Engineer: The target is a DUF4258 domain-containing protein from the Patescibacteria group: MTSPNIKTLPTPENTIWTQHSHFKLKQYQLSKSRVLRIIRHPERIESGIAPQTLAAMQRVGYKRPSEIWVMWQNIITNQSNRKIKIISTWRYPGISPINQPPPIPDDVLEIIREQI

The starting minibinder is: MTDDEIQAEQMRLAKRLARAKRENNEPEIEASKREFREHLEDLESKGLEEAAKRHFAILLVELN

The predicted pose of the binder on its target:
């Protein structure tokens, strides 16, 4: 029975981590719990760059601020269970502009470029 | 072509490649990669930088 609450909150049990996202956790020195906290308590939510994705951030640091970003997809499995699929995560140096797409770093795009 | 139409085409191209990979159909994989690259080159030639980034982001989602 689904809750009237339309927001799906991540838990370790309902979150799918792709091989790409595991690699990004290691590359950017992020824990899974840190990334899930951003989804639970975002400072900013944007549509993801890909259709039907969401992106959110939290700022890090005071004097030299940066951002931690996560892009994810809400999915429904064959058994009608709601899952969260982590597509990617990264750090952005500085403060990204409001009302612009999430700043995907070139290193994420280069990995996909190698596959085409 | 409108941006909505570009995005729909990007979705079609990424899904074609993803399906080819799931089916392990090597000729279709290569044909799909070629079509995907041709569209990317077209976007870049028109200076559509954000659409070009979206092109890769869509593929990232569809392959994962």

Analyst: All structures and binding changes here are computed predictions, with nothing measured at the bench.

Engineer: What does K53D/R54Q do to the starting design?

Analyst: Predicted affinity falls sharply. In the binder's third helix, Lys53 grazes the target's Ile49 and Leu109, and Arg54 rests on that same Ile49. The mutant has no reliable placement on the target. Losing two long, positive side chains while adding an acid may be the cause, but their effects can't be separated.

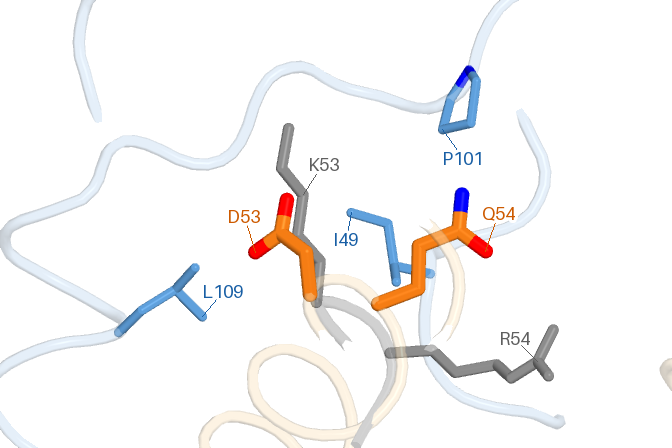
K53D/R54Q near the target's Ile49, Pro101 and Leu109, with old side chains gray, new ones orange and target residues blue. Each close-up shows one of several predicted models, with close polar atoms joined by dashes; a bond that most other predictions lack is treated as absent in the text.

Engineer: And N64I, at the binder's tip?

Analyst: The predicted effect is negative. Asn64 lies against the target's Thr18 and makes a backbone hydrogen bond with its Lys85. With isoleucine, the binding position becomes uncertain. A branched, nonpolar residue may suit this polar spot poorly.

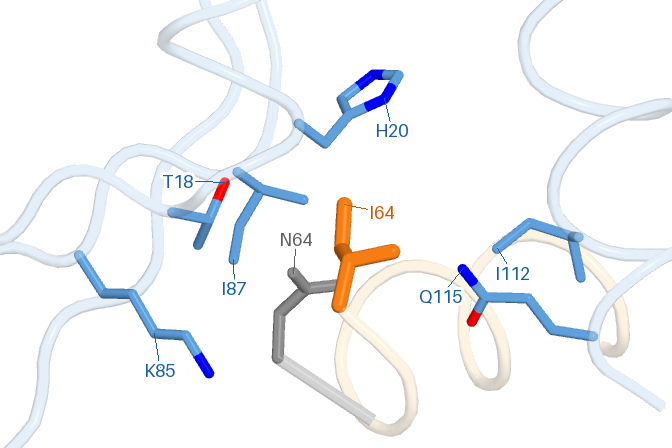
N64I with the target's Thr18, His20 and Lys85.

Engineer: What about F36I in the second helix?

Analyst: This design is predicted to bind more tightly, and it becomes the template. Isoleucine keeps the phenylalanine's contact with the target's Ile116, and the binder's Leu59 now reaches that residue too. The smaller side chain may let the helices settle around the target's end.

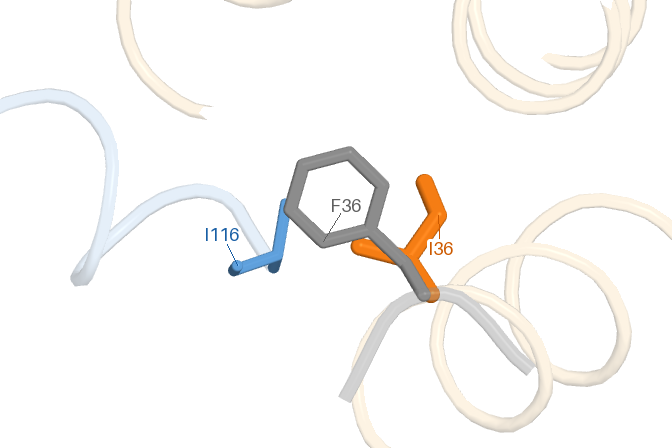
F36I beside the target's Ile116.

Engineer: How does A57M fare?

Analyst: Predicted affinity hardly moves, so the template stays. In the third helix, Ala57 touches only the target's Ile49, whereas methionine also reaches its Met71, Ile104 and Val108. The binder's Leu59 loses its new contact, though. Covering more hydrophobic surface brings no net gain here.

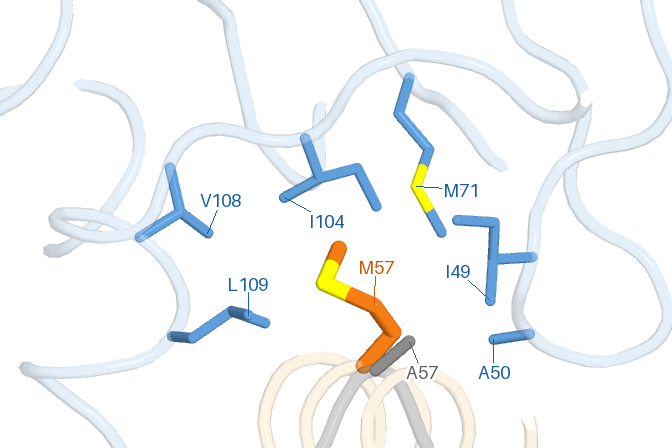
A57M among the target's Ile49, Met71, Ile104 and Val108.

Engineer: What happens with V61W?

Analyst: The predicted effect is strongly negative. Val61 sits against the target's Ile87 and shares a backbone hydrogen bond with its Lys85, both on a strand. With tryptophan, no convincing complex emerges, probably because the large ring lacks room.

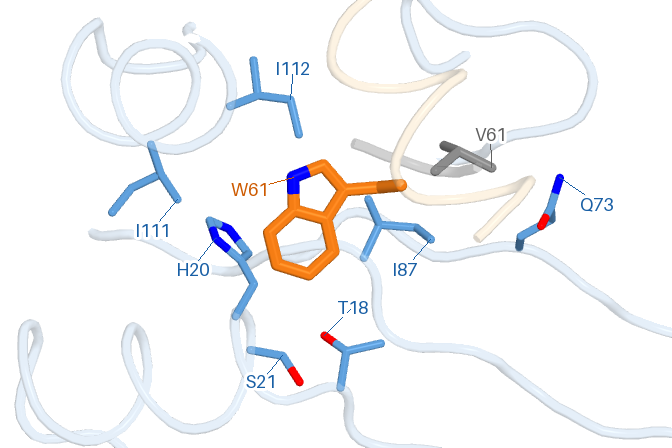
V61W near the target's His20, Gln73 and Ile87.

Engineer: And R16A/F56A/A57M together?

Analyst: Predicted affinity rises, making this the template. The binder's Phe56 lay on the target's Leu109, Ile112 and Arg113, while alanine meets Val108, Leu109 and Ile112 of the same helix. Met57 makes its wider contacts again, and position 16 has no lasting contact either way. The binder's Ala52 gains the target's Leu109, and Lys53 gains its Val108 and a salt bridge to its Asp106, although Leu59 leaves its Ile116.

Engineer: Which mutation is responsible?

Analyst: None is isolated, though A57M alone was neutral. My inference is that removing the ring lets the two helices lie closer.

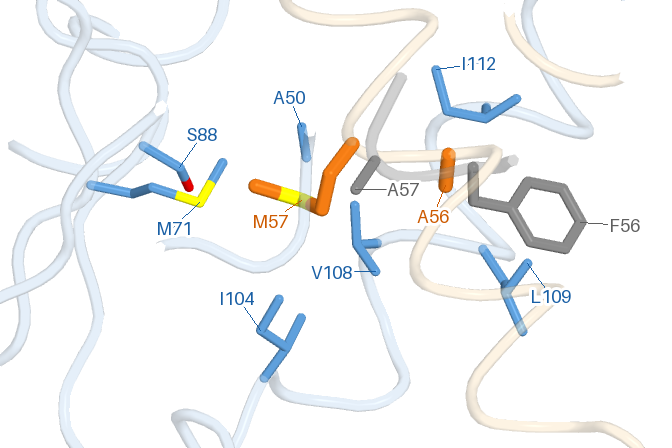
F56A/A57M with the target's Met71, Ile104, Val108, Leu109 and Ile112.

Engineer: What comes of K33W/E44W/A56V?

Analyst: It is predicted to bind much more weakly. In the second helix, Trp33 trades the lysine's contact with the target's Ile116 for its Ile112 and Gln115. Trp44 touches the target's Leu109 but gives up the glutamate's salt bridge to its Arg113. Val56 adds the target's Ile111, while the binder's Ile36, Ala52 and Lys53 each lose a contact and others form. The lost charge pair and the added bulk are both plausible causes.

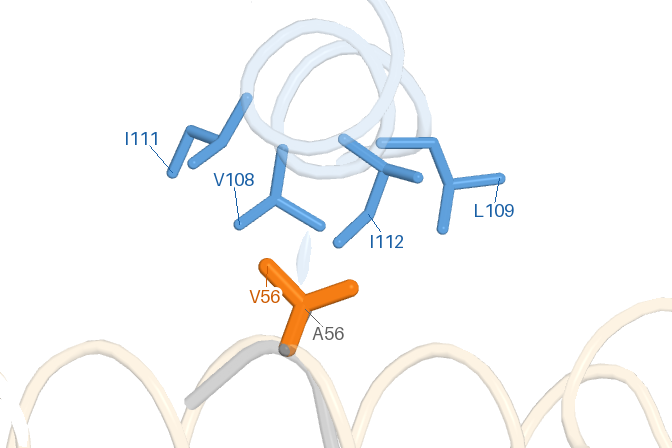
A56V against the target's Val108, Leu109, Ile111 and Ile112.

Engineer: Does K33R/I58M change anything?

Analyst: The predicted effect is about neutral, and neither mutation is kept. Arg33 still lies on the target's Ile116 and adds a hydrogen bond to its backbone, as does the binder's Arg37. Ile58 covered Ala50 and Pro51 in a target loop, but methionine keeps only Ala50. Gains and losses may cancel.

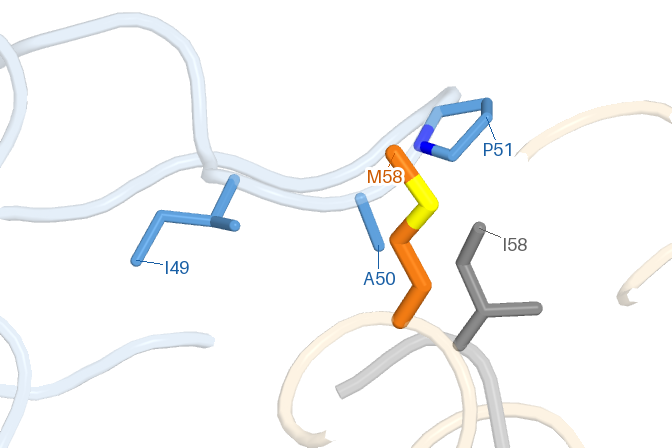
I58M beside the target's Ile49, Ala50 and Pro51.

Engineer: What about L17Q/K33M?

Analyst: Predicted affinity falls. Leu17, in the first helix, only brushes the target's Ile116, and glutamine loses that touch. Met33 rests on that residue as lysine did. These contacts explain little, though a polar residue at 17 might disturb the binder's own packing.

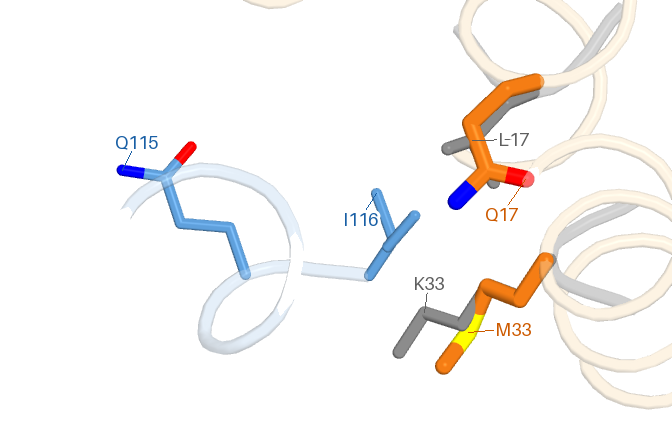
L17Q/K33M near the target's Gln115 and Ile116.

Engineer: And K33I/K53M/R54Y?

Analyst: The predicted effect is heavily negative, with no trustworthy docking left. In the template, Lys33 touches the target's Ile116 and Arg54 its Ile49. Lys53 does more, lying along the target's Ile104, Val108 and Leu109, hydrogen bonding to the Ile104 backbone and pairing with Asp106. Methionine can't make those polar links, which makes it a suspect, but three positive charges go at once.

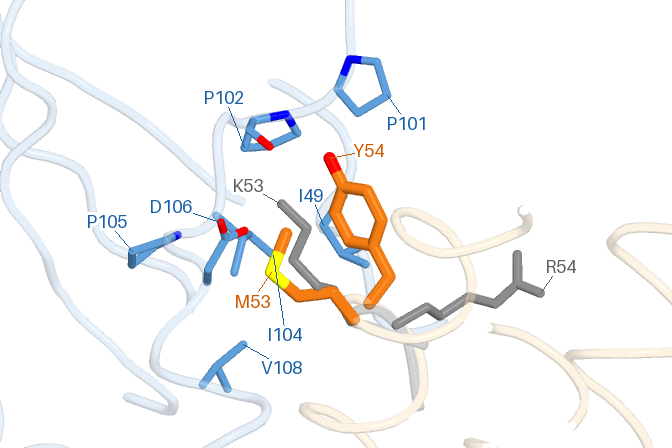
K53M/R54Y with the target's Ile49, Ile104, Asp106 and Val108.

Engineer: How does R22K/E41A turn out?

Analyst: Predicted affinity is essentially unchanged, so the template stands. Position 22 in the first helix has no stable target contact with either residue. Glu41 in the second only skims the target's Arg113, so alanine probably has little to lose.

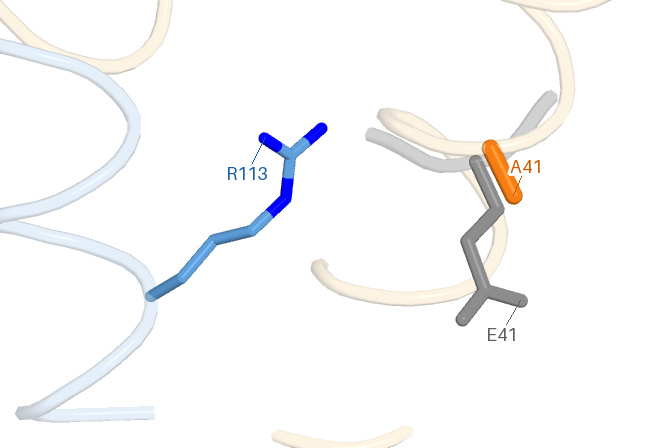
E41A near the target's Arg113.

Engineer: What does K33G do alone?

Analyst: It is predicted to bind about as well as the template and isn't carried forward. Glycine drops the contact with the target's Ile116, while the binder's Arg37 gains a hydrogen bond to that residue's backbone. The lysine side chain looks dispensable.

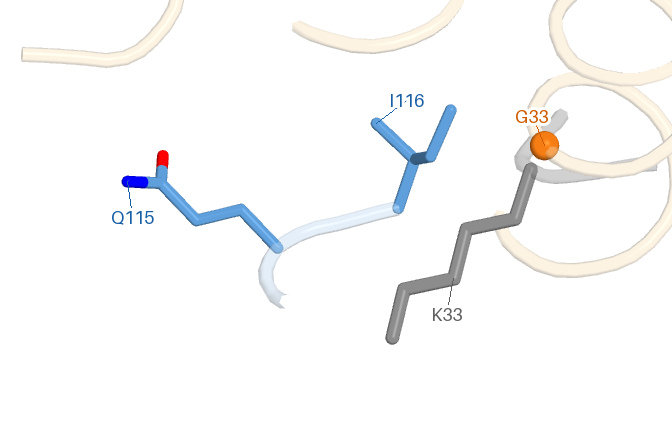
K33G near the target's Gln115 and Ile116.

Engineer: And E41D?

Analyst: The predicted effect is positive, and this is the new template. Where glutamate barely reached the target's Arg113, aspartate forms a salt bridge, and the binder's Leu40 gains the target's Leu109. Since removing the glutamate seemed to cost nothing, the shorter acid probably helps by placing its charge better.

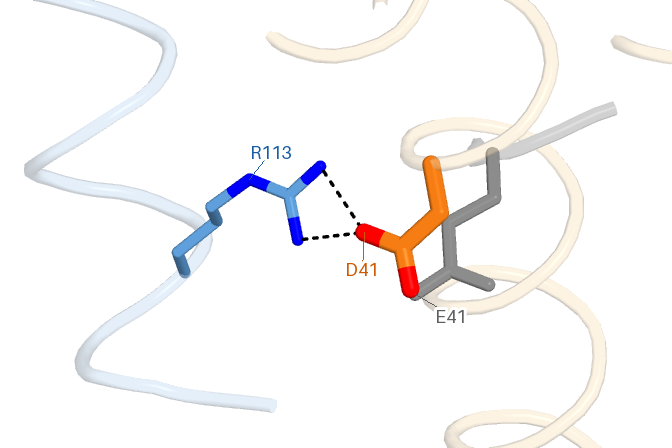
E41D beside the target's Arg113.

Engineer: What about E44F, one helical turn along?

Analyst: Predicted affinity falls steeply. Glu44 both leans on the target's Leu109 and pairs with its Arg113. Phenylalanine keeps only the nonpolar contact, and the binder's Leu40 and Ala56 come away from that leucine. As with the tryptophan design, a ring seems a poor substitute for this acid.

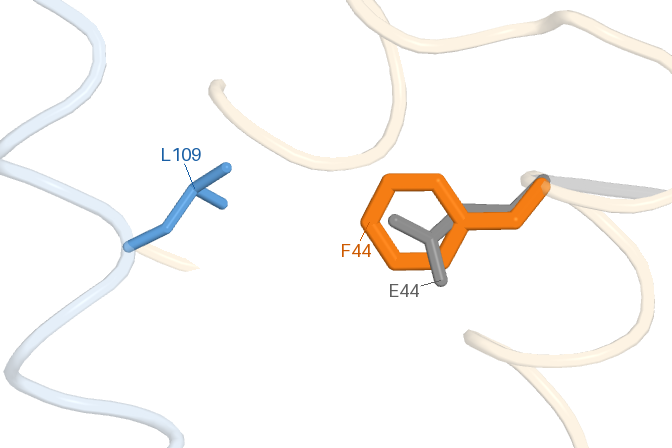
E44F against the target's Leu109.

Engineer: What if M57A restores the alanine?

Analyst: The predicted effect is negligible, and the template keeps Met57. Methionine touches the target's Ile49, Met71, Trp90, Ile104, Pro105 and Val108, while alanine retains only Ile49. The binder's Lys53 also loses the target's Val108, and Gln7 picks up its Pro51. In both directions, then, filling this pocket makes little difference.

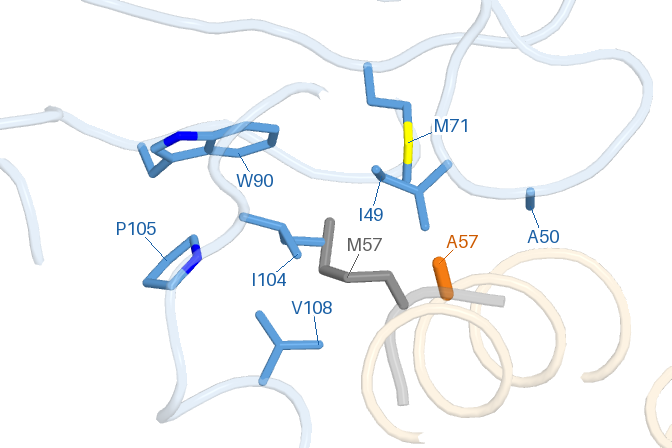
M57A among the target's Ile49, Met71, Trp90, Ile104 and Val108.

Engineer: How about D41V/E44D/L60R?

Analyst: This design is predicted to bind more weakly. Neither Val41 nor Asp44 holds on to the target, so both salt bridges to its Arg113 vanish. Leu60, in the third helix, nestled against the target's His20, Val108 and Ile112. Arginine instead hydrogen bonds to that His20, touches Ile111 and pairs with Glu114. The binder also gains hydrogen bonds to the target's Gln115 but loses packing on its Leu109 and Trp90. The new polar links apparently don't repay the losses, though no single mutation can be blamed.

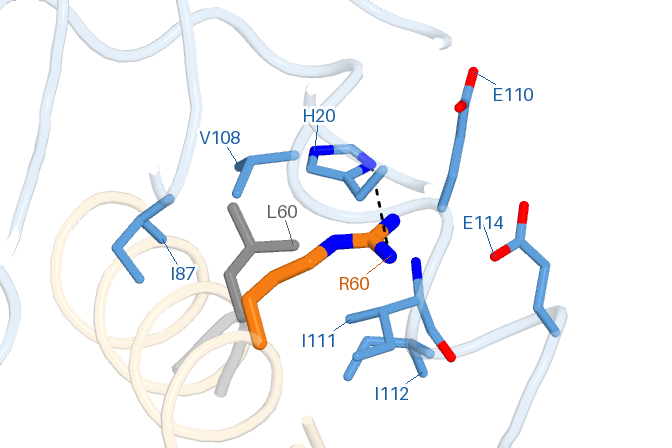
L60R with the target's His20, Val108, Ile111, Ile112 and Glu114.

Engineer: And E50Q?

Analyst: Predicted affinity stays level, as does the template. The binder's residue 50, in the third helix, only grazes the target's Ile104 as either acid or amide, so its charge seems unimportant.

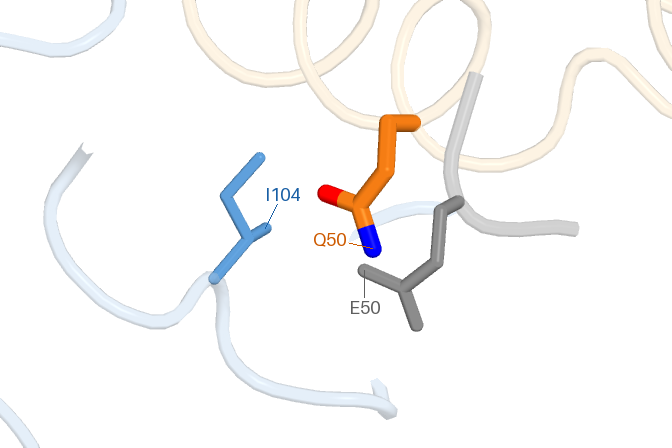
E50Q near the target's Ile104.

Engineer: What does E49Y/E62V do?

Analyst: Predicted affinity rises, and the template takes both mutations. The binder's Glu49 just brushed the target's Leu109, and neither Tyr49 nor either residue at 62 has a steady contact. Elsewhere, the binder's Lys33 and Arg37 gain hydrogen bonds to the backbone of the target's Gln115 and Ile116, respectively. Direct contacts don't explain the gain. Removing two acids from the third helix might ease repulsion from the target's acidic residues.

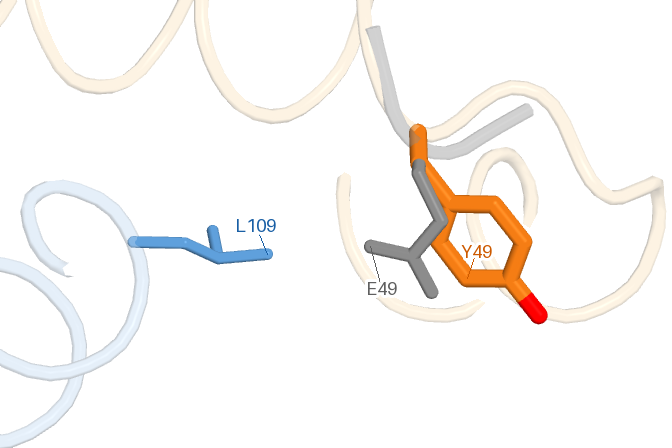
E49Y near the target's Leu109.

Engineer: And R37L/A56I?

Analyst: The predicted effect is negative, by a wide margin. Arg37 packed against the target's Ile116 and hydrogen bonded to its backbone, whereas leucine scarcely reaches it. Ile56 meets the same target residues as alanine, Val108, Leu109 and Ile112. Yet the binder's Leu40 and Glu44 lose their packing on that leucine, and Lys33 loses its hydrogen bond. Bulk at 56 may wedge the helices apart, though the missing arginine could matter as much.

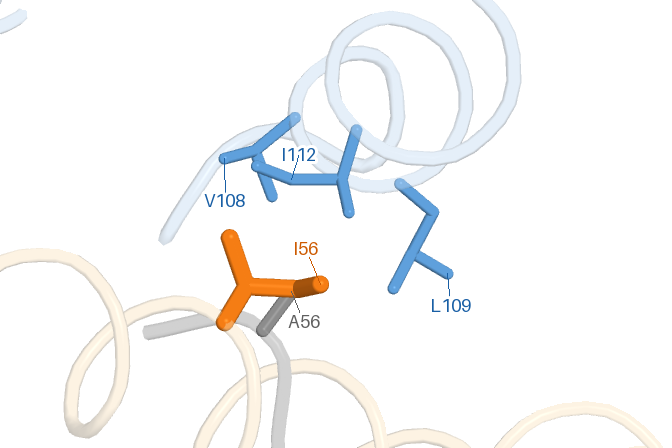
A56I against the target's Val108, Leu109 and Ile112.

Engineer: Which design is best overall?

Analyst: The one carrying R16A/F36I/E41D/E49Y/F56A/A57M/E62V. It is predicted to bind far more tightly than the start, with a confidently modelled interface: MTDDEIQAEQMRLAKALARAKRENNEPEIEASKREIREHLDDLESKGLYEAAKRHAMILLVVLN

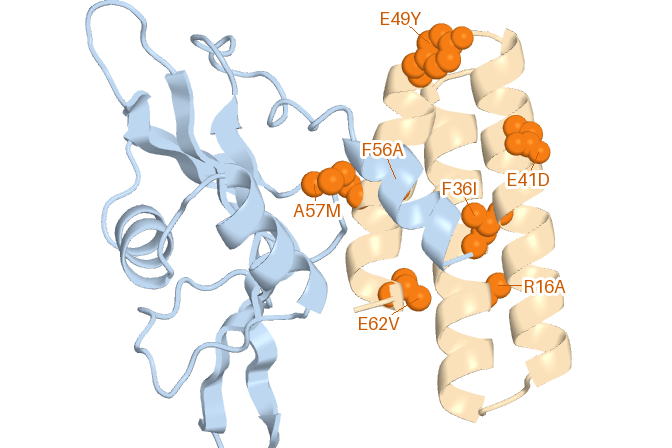
The final complex, with the target pale blue, the binder pale orange and side chains that differ from the start as orange spheres.

Engineer: So what does this target want from a binder?

Analyst: The predictions favor close nonpolar packing on the target's Val108, Leu109 and Ile112, supplied by the binder's Leu40, Ala52, Ala56, Leu59 and Leu60. Alanine looks best at 56, although that position never changed alone, and isoleucine is preferred to phenylalanine at 36. The binder's Ile58 and Val61 cover the target's Ala50, Pro51 and Ile87, with Asn64 beside its Thr18 and Lys85.

Around that core, they favor well-placed charges: the binder's Asp41 and Glu44 for the target's Arg113, Lys53 for its Asp106, and Arg37 for the backbone of its Ile116. Binder positions 33, 50 and 57 tolerate some change, and replacing the acids at 49 and 62 together helps. The predictions disfavor aromatic rings at 44, tryptophan at 61 and isoleucine at 64. Less certainly, they also argue against enlarging residue 56 or removing the positive charges at 53 and 54.